# Reading swaps in a minibinder against a PNKP phosphatase domain protein

The target is a polynucleotide kinase (PNKP) phosphatase domain-containing protein from Actinomycetota, and the sequence used here may be one domain of it. The site is made mostly of loops, with some helical residues, and it mixes positively charged arginines with aromatic rings and a few aspartates.

Target sequence: MQIDLSGRPKNWIINEKVSINETAIIFDIDGVLADASLRQHFLDRPRRDWDGFFNAAGDDPLIKEMGTLMTLIDPQFSFILMTGRPSSIADLTVAWLATNNLRWDLLITRNWGDYSRAREFKALETNQLLGMNFEIVLAFEDDKRNVEMFRENGVPCIYIESGYY

Starting minibinder, 71 residues: MDELAKKFLDFAEHETEARGIEFDLNNPKNKAIFDDYAEKTRELVKDDDDADESVALLLMYFAEDIRKANQ

Predicted starting complex, target first:
């Protein structure tokens, strides 16, 4: 069964196909696919530089175990990337995915002006996906607060210890 | 000005300076924008560990609104 994304919100970016399989897996990016450890110096006190942190994301190493896992997962499952990264760096994020040869079908970023907590943003986006009749069989997260949010919404979620946190 | 507003002001001055944006509380448009974002930040910071990313996003949005107001 295919889900039509033609009426999607503006923060939902399609890779190639406007219709994707209803059976889906959600991946976070930072700490799940992308190793953000080389960018942590931007967050050093006393003056954190979050803009520098996000804009340097294009140089992140791939977390190799997750890259391998993604190649092993049956192509019938849609890959939905749900990230707290702002939409202002969506092009940089898409380029990073291409550089690392990662499969993805839908990228969900944070809209300009959205300053909600990551778990609140992701809960709203997840409820929109469920309302469109996606069957989300699994999610991957490195933040225990997001893991709890997914499980509370009936989405099985695997916790990844990112090794950095 | 209360303690939270002073902390936000310090961040706001740093963020605009880093971006080369002129920010001046004597400018009424700048002050109105500052007051709005200071209040948004006050509403957020009941949980400091949970709010760090959100405050950073607010500062990014604040700096852009100041830039636009100065054009």
């Amino acid at each position: 069964m295919q889900i039509d994304l033609s009426g999607r919100p503006k923060n939902w970016i399609i890779n190639e196909k406007v219709s994707i399989n209803e059976t889906a897996i959600i991946f976070d990016i930072d700490g799940v696919l992308a190793d953000a450890s080389l960018r942590q110096h931007f967050l050093d006190r006393p003056r954190r530089d979050w803009d520098g942190f996000f804009n340097a994301a294009g140089d992140d190493p791939l977390i190799k175990e997750m890259g391998t896992l993604m190649t092993l997962i049956d192509p019938q499952f849609s890959f939905i990337l749900m990230t707290g990264r702002p939409s202002s760096i969506a092009d940089l994020t898409v380029a990073w995915l291409a550089t690392n040869n990662l499969r993805w079908d839908l990228l969900i970023t944070r809209n300009w002006g959205d300053y909600s907590r990551a778990r609140e943003f992701k809960a709203l986006e997840t409820n929109q996906l469920l309302g469109m009749n996606f069957e989300i069989v699994l999610a991957f997260e490195d933040d225990k607060r997001n893991v709890e949010m997914f499980r509370e919404n009936g989405v099985p979620c695997i916790y990844i210890e990112s090794g950095y946190y | 000005m209360d303690e939270l507003a002073k902390k936000f002001l310090d961040f706001a001055e740093h963020e605009t300076e880093a971006r080369g944006i002129e920010f001046d509380l004597n400018n009424p448009k700048n002050k109105a924008i500052f007051d709005d974002y200071a209040e948004k930040t006050r509403e957020l910071v009941k949980d400091d560990d949970d709010a760090d990313e959100s405050v950073a996003l607010l500062l990014m949005y604040f700096a852009e609104d100041i830039r636009k107001a100065n054009q």

Every structure described here, and every gain, loss or tie, is computed rather than measured.

The starting binder meets the site mainly through its third helix, with further contacts from the preceding loop and the other two helices. Each variant is compared with the incumbent, the best design up to that point.

## L57Y and Y61W

What is the verdict on L57Y with Y61W: a help, a hindrance, or neither? A large hindrance to predicted binding, so the starting design remains the incumbent.

Both positions lie in the binder's third helix. L57 rests against target R110 and Y115. Y61 lies along the target loop from W112 to Y115 and hydrogen bonds to the backbone of N111, G113 and D114. Both swaps add bulk, and tryptophan lacks the tyrosine hydroxyl. Crowding and lost hydrogen bonds are plausible causes, but the variant has no reliable bound structure, and neither swap can be blamed alone.

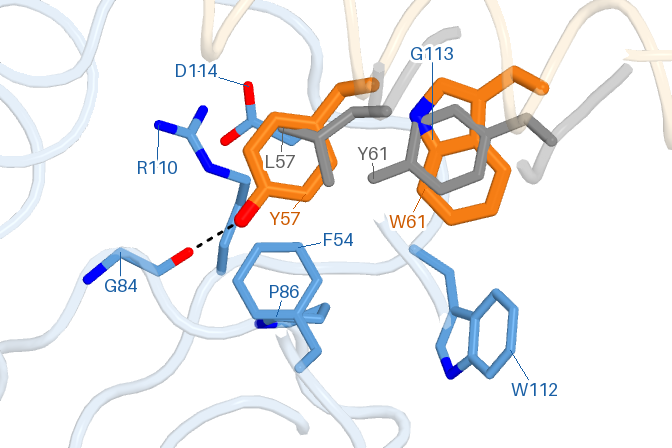
L57Y and Y61W near target F54, R110 and W112 to D114, with old side chains in gray, new ones in orange and target residues in blue. Dashes in these pictures mark polar contacts in a single prediction; a bond that most other predictions lack is treated as absent in the text.

## D50S and L58Y

Do D50S and L58Y compromise binding relative to the incumbent? Yes, severely by prediction, and both are dropped.

Binder D50, in the loop before the third helix, forms salt bridges with target R117, R119 and R145, while binder L58 touches target Y115. Serine offers those arginines no charge, and tyrosine may be too large for the leucine's space. Either could explain why the variant cannot be placed on the target with confidence.

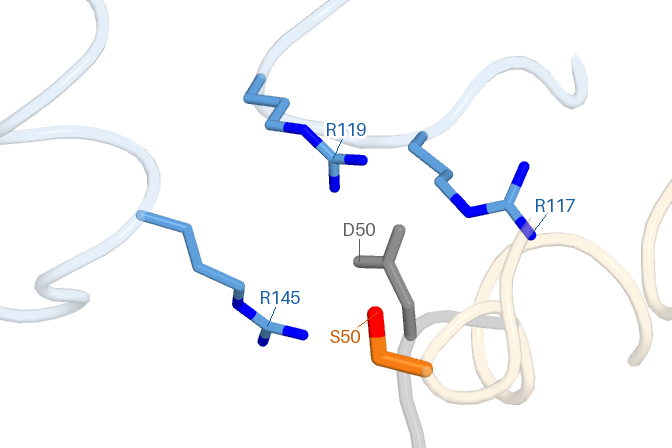
D50S beside target R117, R119 and R145, with the variant laid onto the earlier design's pose.

## D50S, A56I and L57R

What happens when the binder carries D50S, A56I and L57R? Predicted binding deteriorates sharply, and the incumbent stays.

Besides removing the loop's charge at position 50, this variant puts a branched isoleucine where the small A56 meets target W50. It also replaces L57 with a positive side chain next to target R110. A clash and charge repulsion are both possible, though no dependable pose emerges to distinguish the causes.

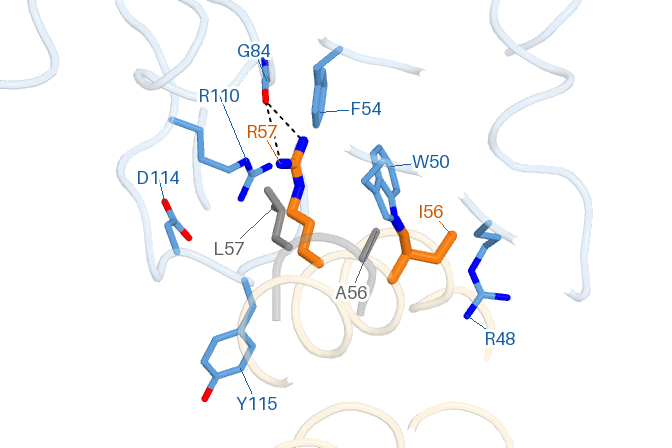
A56I and L57R among target W50, F54, R110 and Y115.

## D10E

Does the D10E variant hold on to the target more tightly? Seemingly not; its modelled grip stays similar, and the swap is not kept.

D10, in the binder's first helix, forms a salt bridge with target R47. The longer glutamate keeps the charge but finds no steady partner. Elsewhere, binder D49 gains contact with target R117 and a salt bridge to R119, while binder D50 loses its bridge to R117. These changes may offset one another, or the bridge to R47 may contribute little.

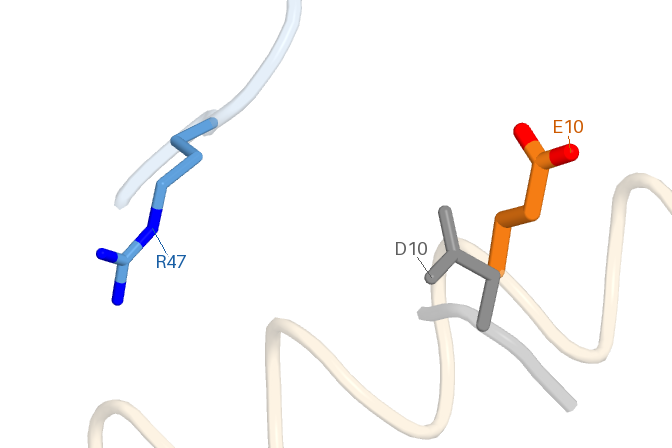
D10E beside target R47.

## D47R and Y61R

Could D47R and Y61R weaken the interaction? Yes, they are expected to weaken it greatly, and neither is retained.

Binder D47 is a loop residue that only grazes target R117, so reversing its charge could introduce repulsion. At position 61, a flexible, charged arginine replaces the ring that lies against the target loop around G113. The variant's placement is uncertain, and the two effects cannot be separated.

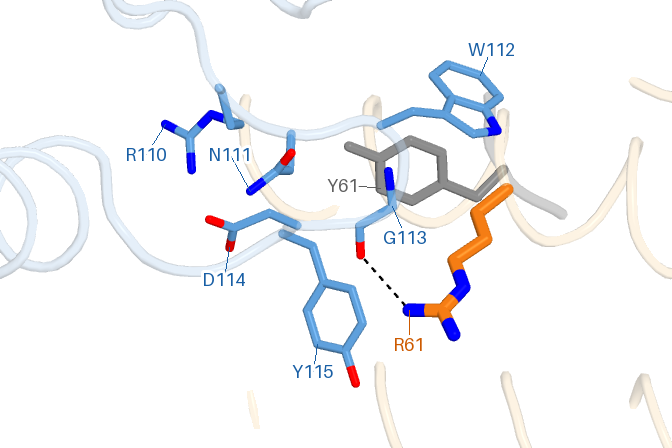
Y61R beside the target loop from R110 to Y115.

## Y61L

Is Y61L alone a help, a hindrance, or neither? A major hindrance in the prediction, so the incumbent keeps its tyrosine.

Leucine is hydrophobic, but it has neither a flat ring to lay against target W112 to Y115 nor a hydroxyl to bond with the target backbone. No convincing bound pose remains. This single swap suggests that position 61 needs more than a greasy side chain, which also fits the variants carrying tryptophan and arginine there.

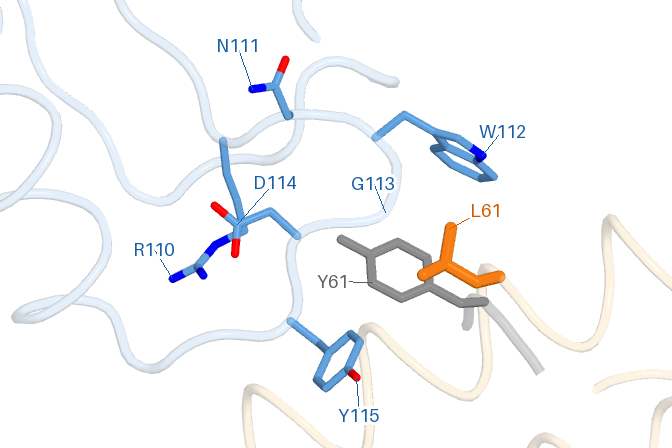
Y61L with target N111, W112, G113, D114 and Y115.

## D49Y

Does D49Y in the binder compromise binding? No, it is predicted to match the incumbent, which stays in place.

The original loop aspartate has no lasting contact with the target. Tyrosine reaches target R117 and R145 and hydrogen bonds to the latter. However, binder D50 loses its salt bridges to those same arginines, and binder S54 loses its hydrogen bond to the backbone of target S116. The new contacts appear to be paid for with old ones.

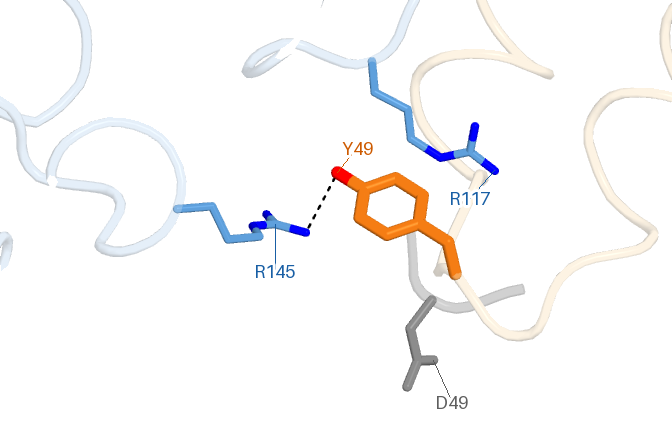
D49Y near target R117 and R145, with the old binder laid onto the new pose.

## H14N

What happens to binding when the binder carries H14N? It is expected to stay level, and the swap is left behind.

H14, in the first helix, only brushes target R47, and asparagine does the same. Exchanging one polar side chain for another at such a marginal contact probably gives the target little to respond to.

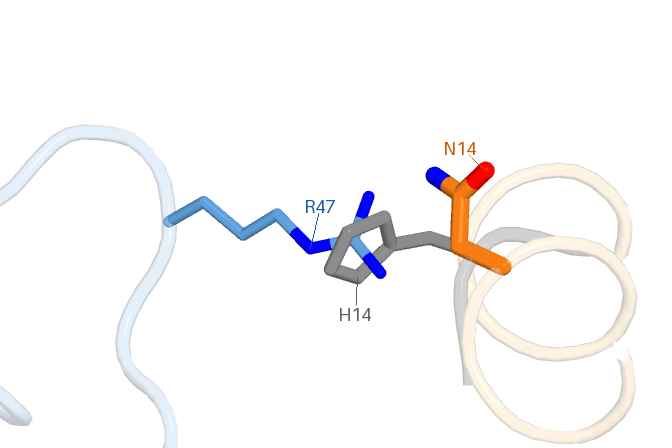
H14N next to target R47.

## A56G

Does the A56G variant hold the target more tightly? Seemingly yes; its predicted grip improves, and it becomes the incumbent.

Removing alanine's methyl group leaves this third-helix position hardly touching target W50. Its neighbours gain, however: binder L57 now meets target F54, and binder M60 meets target D51. Glycine usually costs a helix some stability, but here it may let the helix settle more closely against the site. The gain comes even though binder D50 loses its bridge to target R117 and binder E15 ends up near the like-charged target D49.

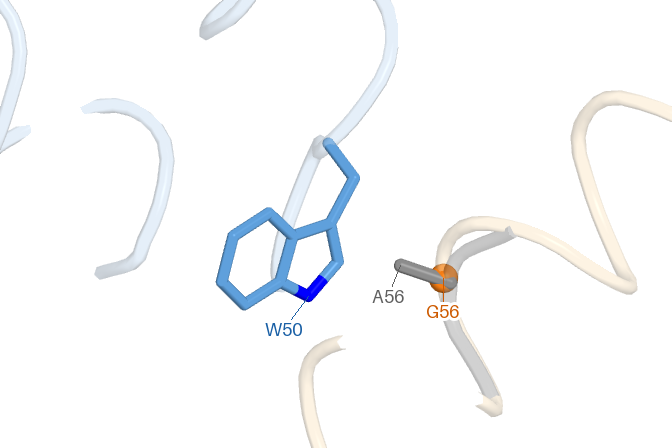
A56G beside target W50.

## F11L

Could F11L weaken the interaction? Unlikely; it is predicted to strengthen it, and it joins A56G in the incumbent.

F11, in the binder's first helix, makes only glancing contact with target P46, and the smaller leucine has no steady target contact in this variant. The contacts do not explain the improvement.

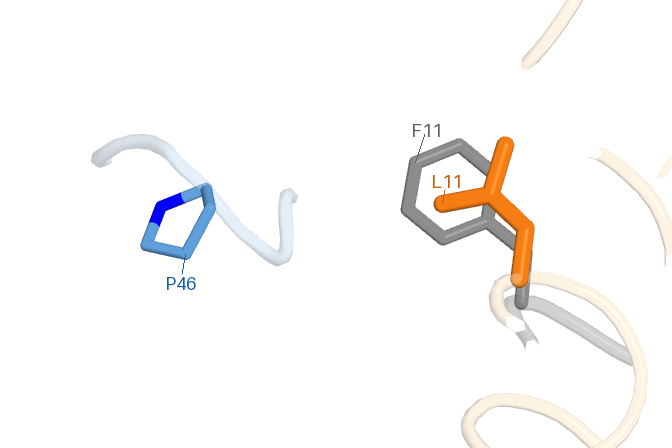
F11L near target P46.

## L57V

How should L57V be judged: a help, a hindrance, or neither? A large hindrance to computed binding, so L57 stays.

In the incumbent, this leucine lies against target F54, R110 and Y115. Valine keeps F54 and R110 but trades Y115 for P86, and the binder shifts. Binder Y37 picks up target Y115, and binder E43 and L44 make new contacts with target R117, while binder D52 loses its salt bridge to target R45 and its packing against R48. Valine is shorter and less comfortable in a helix, so leucine's reach and shape may be what seats this helix.

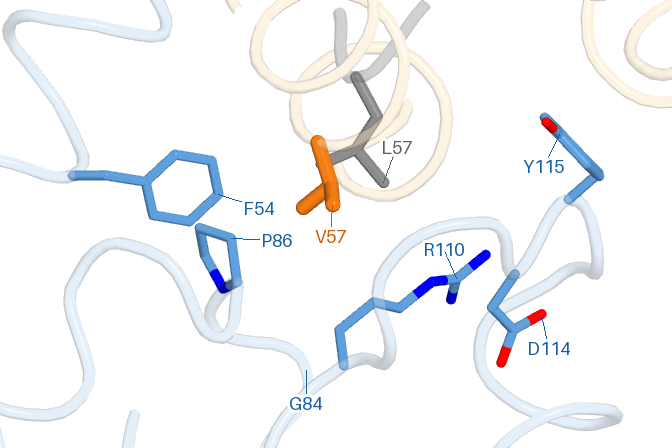
L57V among target F54, P86, R110 and Y115.

## D50N, E53G and L58M

Do D50N, E53G and L58M compromise binding relative to the incumbent? Yes, the prediction is far worse, and all three are discarded.

Binder D50 at this stage bridges to target R145 and has a backbone hydrogen bond with R117. In the third helix, E53 lies against target W50 and pairs with R110, while L58 touches target Y115. The swaps remove acids that face arginines, add another glycine to the helix and make position 58 more flexible. Lost charge pairing is a reasonable suspect, but no swap is isolated and the pose is unresolved.

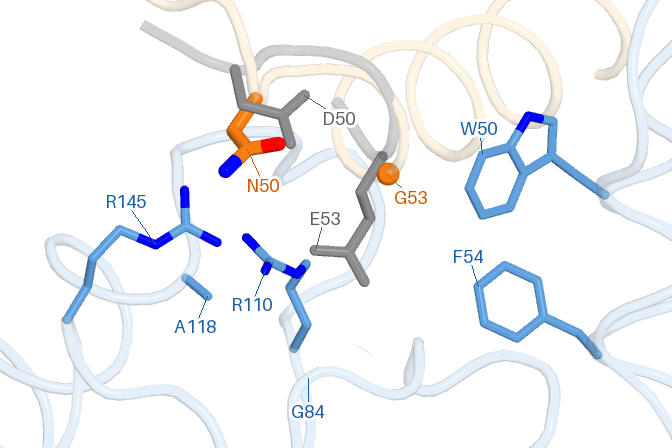
D50N and E53G with target W50, F54, R110 and R145.

## L44I and E64D

What happens with L44I and E64D together? Modelled binding improves, and both pass into the incumbent.

In the binder's second helix, position 44 moves its packing from target Y115 to R117 and keeps its backbone hydrogen bond with R117. In the third helix, the shorter D64 sits against target W112, as E64 did. Binder D50 also gains packing against target R145. These are subtle changes of shape, and they do not reveal which swap is responsible.

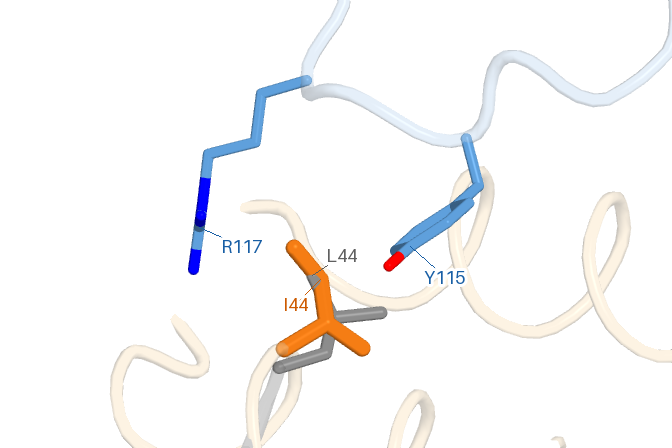
L44I beside target Y115 and R117.

## H14F, E15I and I44L

Does the variant with H14F, E15I and I44L hold on more tightly? Seemingly yes, by prediction, and it takes over as the incumbent.

By now binder H14 touches target R47 and hydrogen bonds to it. Phenylalanine gives up that bond but lies against both target R47 and D49. Binder E15 scarcely reaches target D51, whereas isoleucine packs against it and removes a negative charge from an acidic neighbourhood. Position 44 returns to leucine and to target Y115.

Elsewhere, binder L11 now meets target R47 and binder D52 engages target W50, although binder D50 and M60 give up some contacts. A more hydrophobic face on the first helix may suit this stretch of the target, but the credit belongs to the swaps as a group.

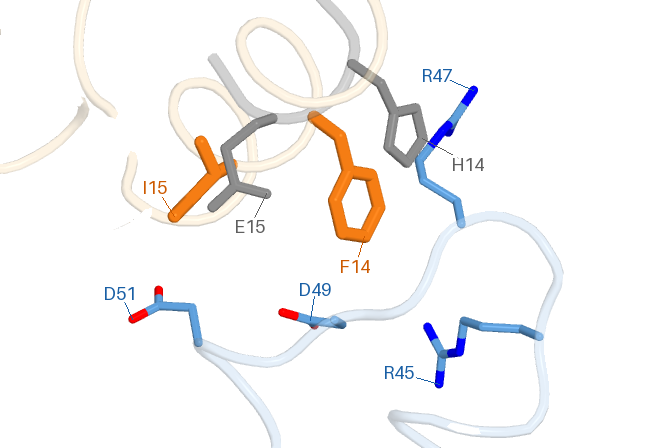
H14F and E15I with target R45, R47, D49 and D51.

## F62L

Could F62L weaken the interaction? Unlikely; predicted binding stays similar, and the incumbent is unchanged.

Although it follows Y61 in the binder's third helix, position 62 makes no persistent target contact as either phenylalanine or leucine. That probably explains why it tolerates the swap.

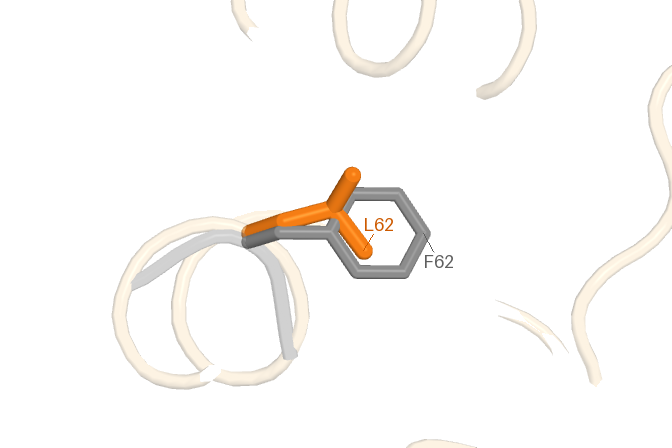
F62L, with no target residue close enough to be drawn.

## F14D, D52K and S54A

Are F14D, D52K and S54A a help, a hindrance, or neither? A severe hindrance to predicted binding, and none is carried forward.

F14D puts an acid where the binder's ring lay against target R47 and D49. D52K reverses a charge that pairs with target R48, at a residue that also hydrogen bonds to target W50. S54A removes the hydroxyl that bonds to the backbone of target Y115. Each could do harm, and the variant yields no trustworthy pose.

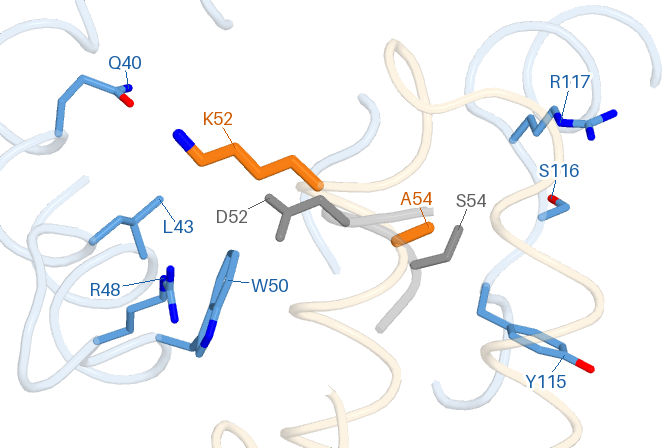
D52K and S54A near target R48, W50, Y115 and S116.

## The resulting design

The best design overall is the one reached with H14F, E15I and I44L. It differs from the start by F11L, H14F, E15I, A56G and E64D. Its predicted binding is far better than the start's, and its interface is modelled with confidence.

Final sequence: MDELAKKFLDLAEFITEARGIEFDLNNPKNKAIFDDYAEKTRELVKDDDDADESVGLLLMYFADDIRKANQ

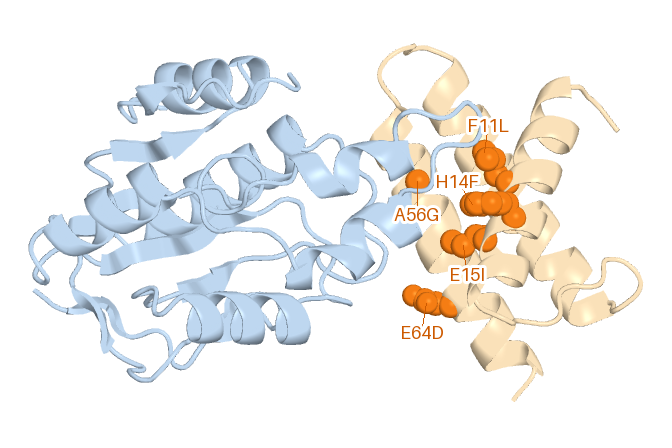
The whole final complex, with the target in pale blue, the binder in pale orange and the side chains that differ from the start as orange spheres.

## What this target wants from a binder

The predictions favor an interface carried by the binder's third helix. Single swaps give the clearest evidence: tyrosine at 61, with its ring and hydroxyl against the target loop around W112; leucine at 57, among target F54, P86, R110 and Y115; and glycine over alanine at 56, beside target W50.

Around that core, they favor acids facing the target's arginines, with binder D50 toward R119 and R145, D52 toward R48 and E53 toward R110. The favored design also keeps binder S54, L58 and L44 at target Y115, and places D64 against target W112. Its first helix offers hydrophobic L11, F14 and I15 to the target stretch from R47 to D51. Apart from L11, these preferences rest on grouped swaps and are less certain individually.

The predictions argue against replacing binder Y61 or shortening L57 and, more tentatively, against adding bulk at positions 56 to 58 or neutralizing or reversing the acids that pair with the target's arginines.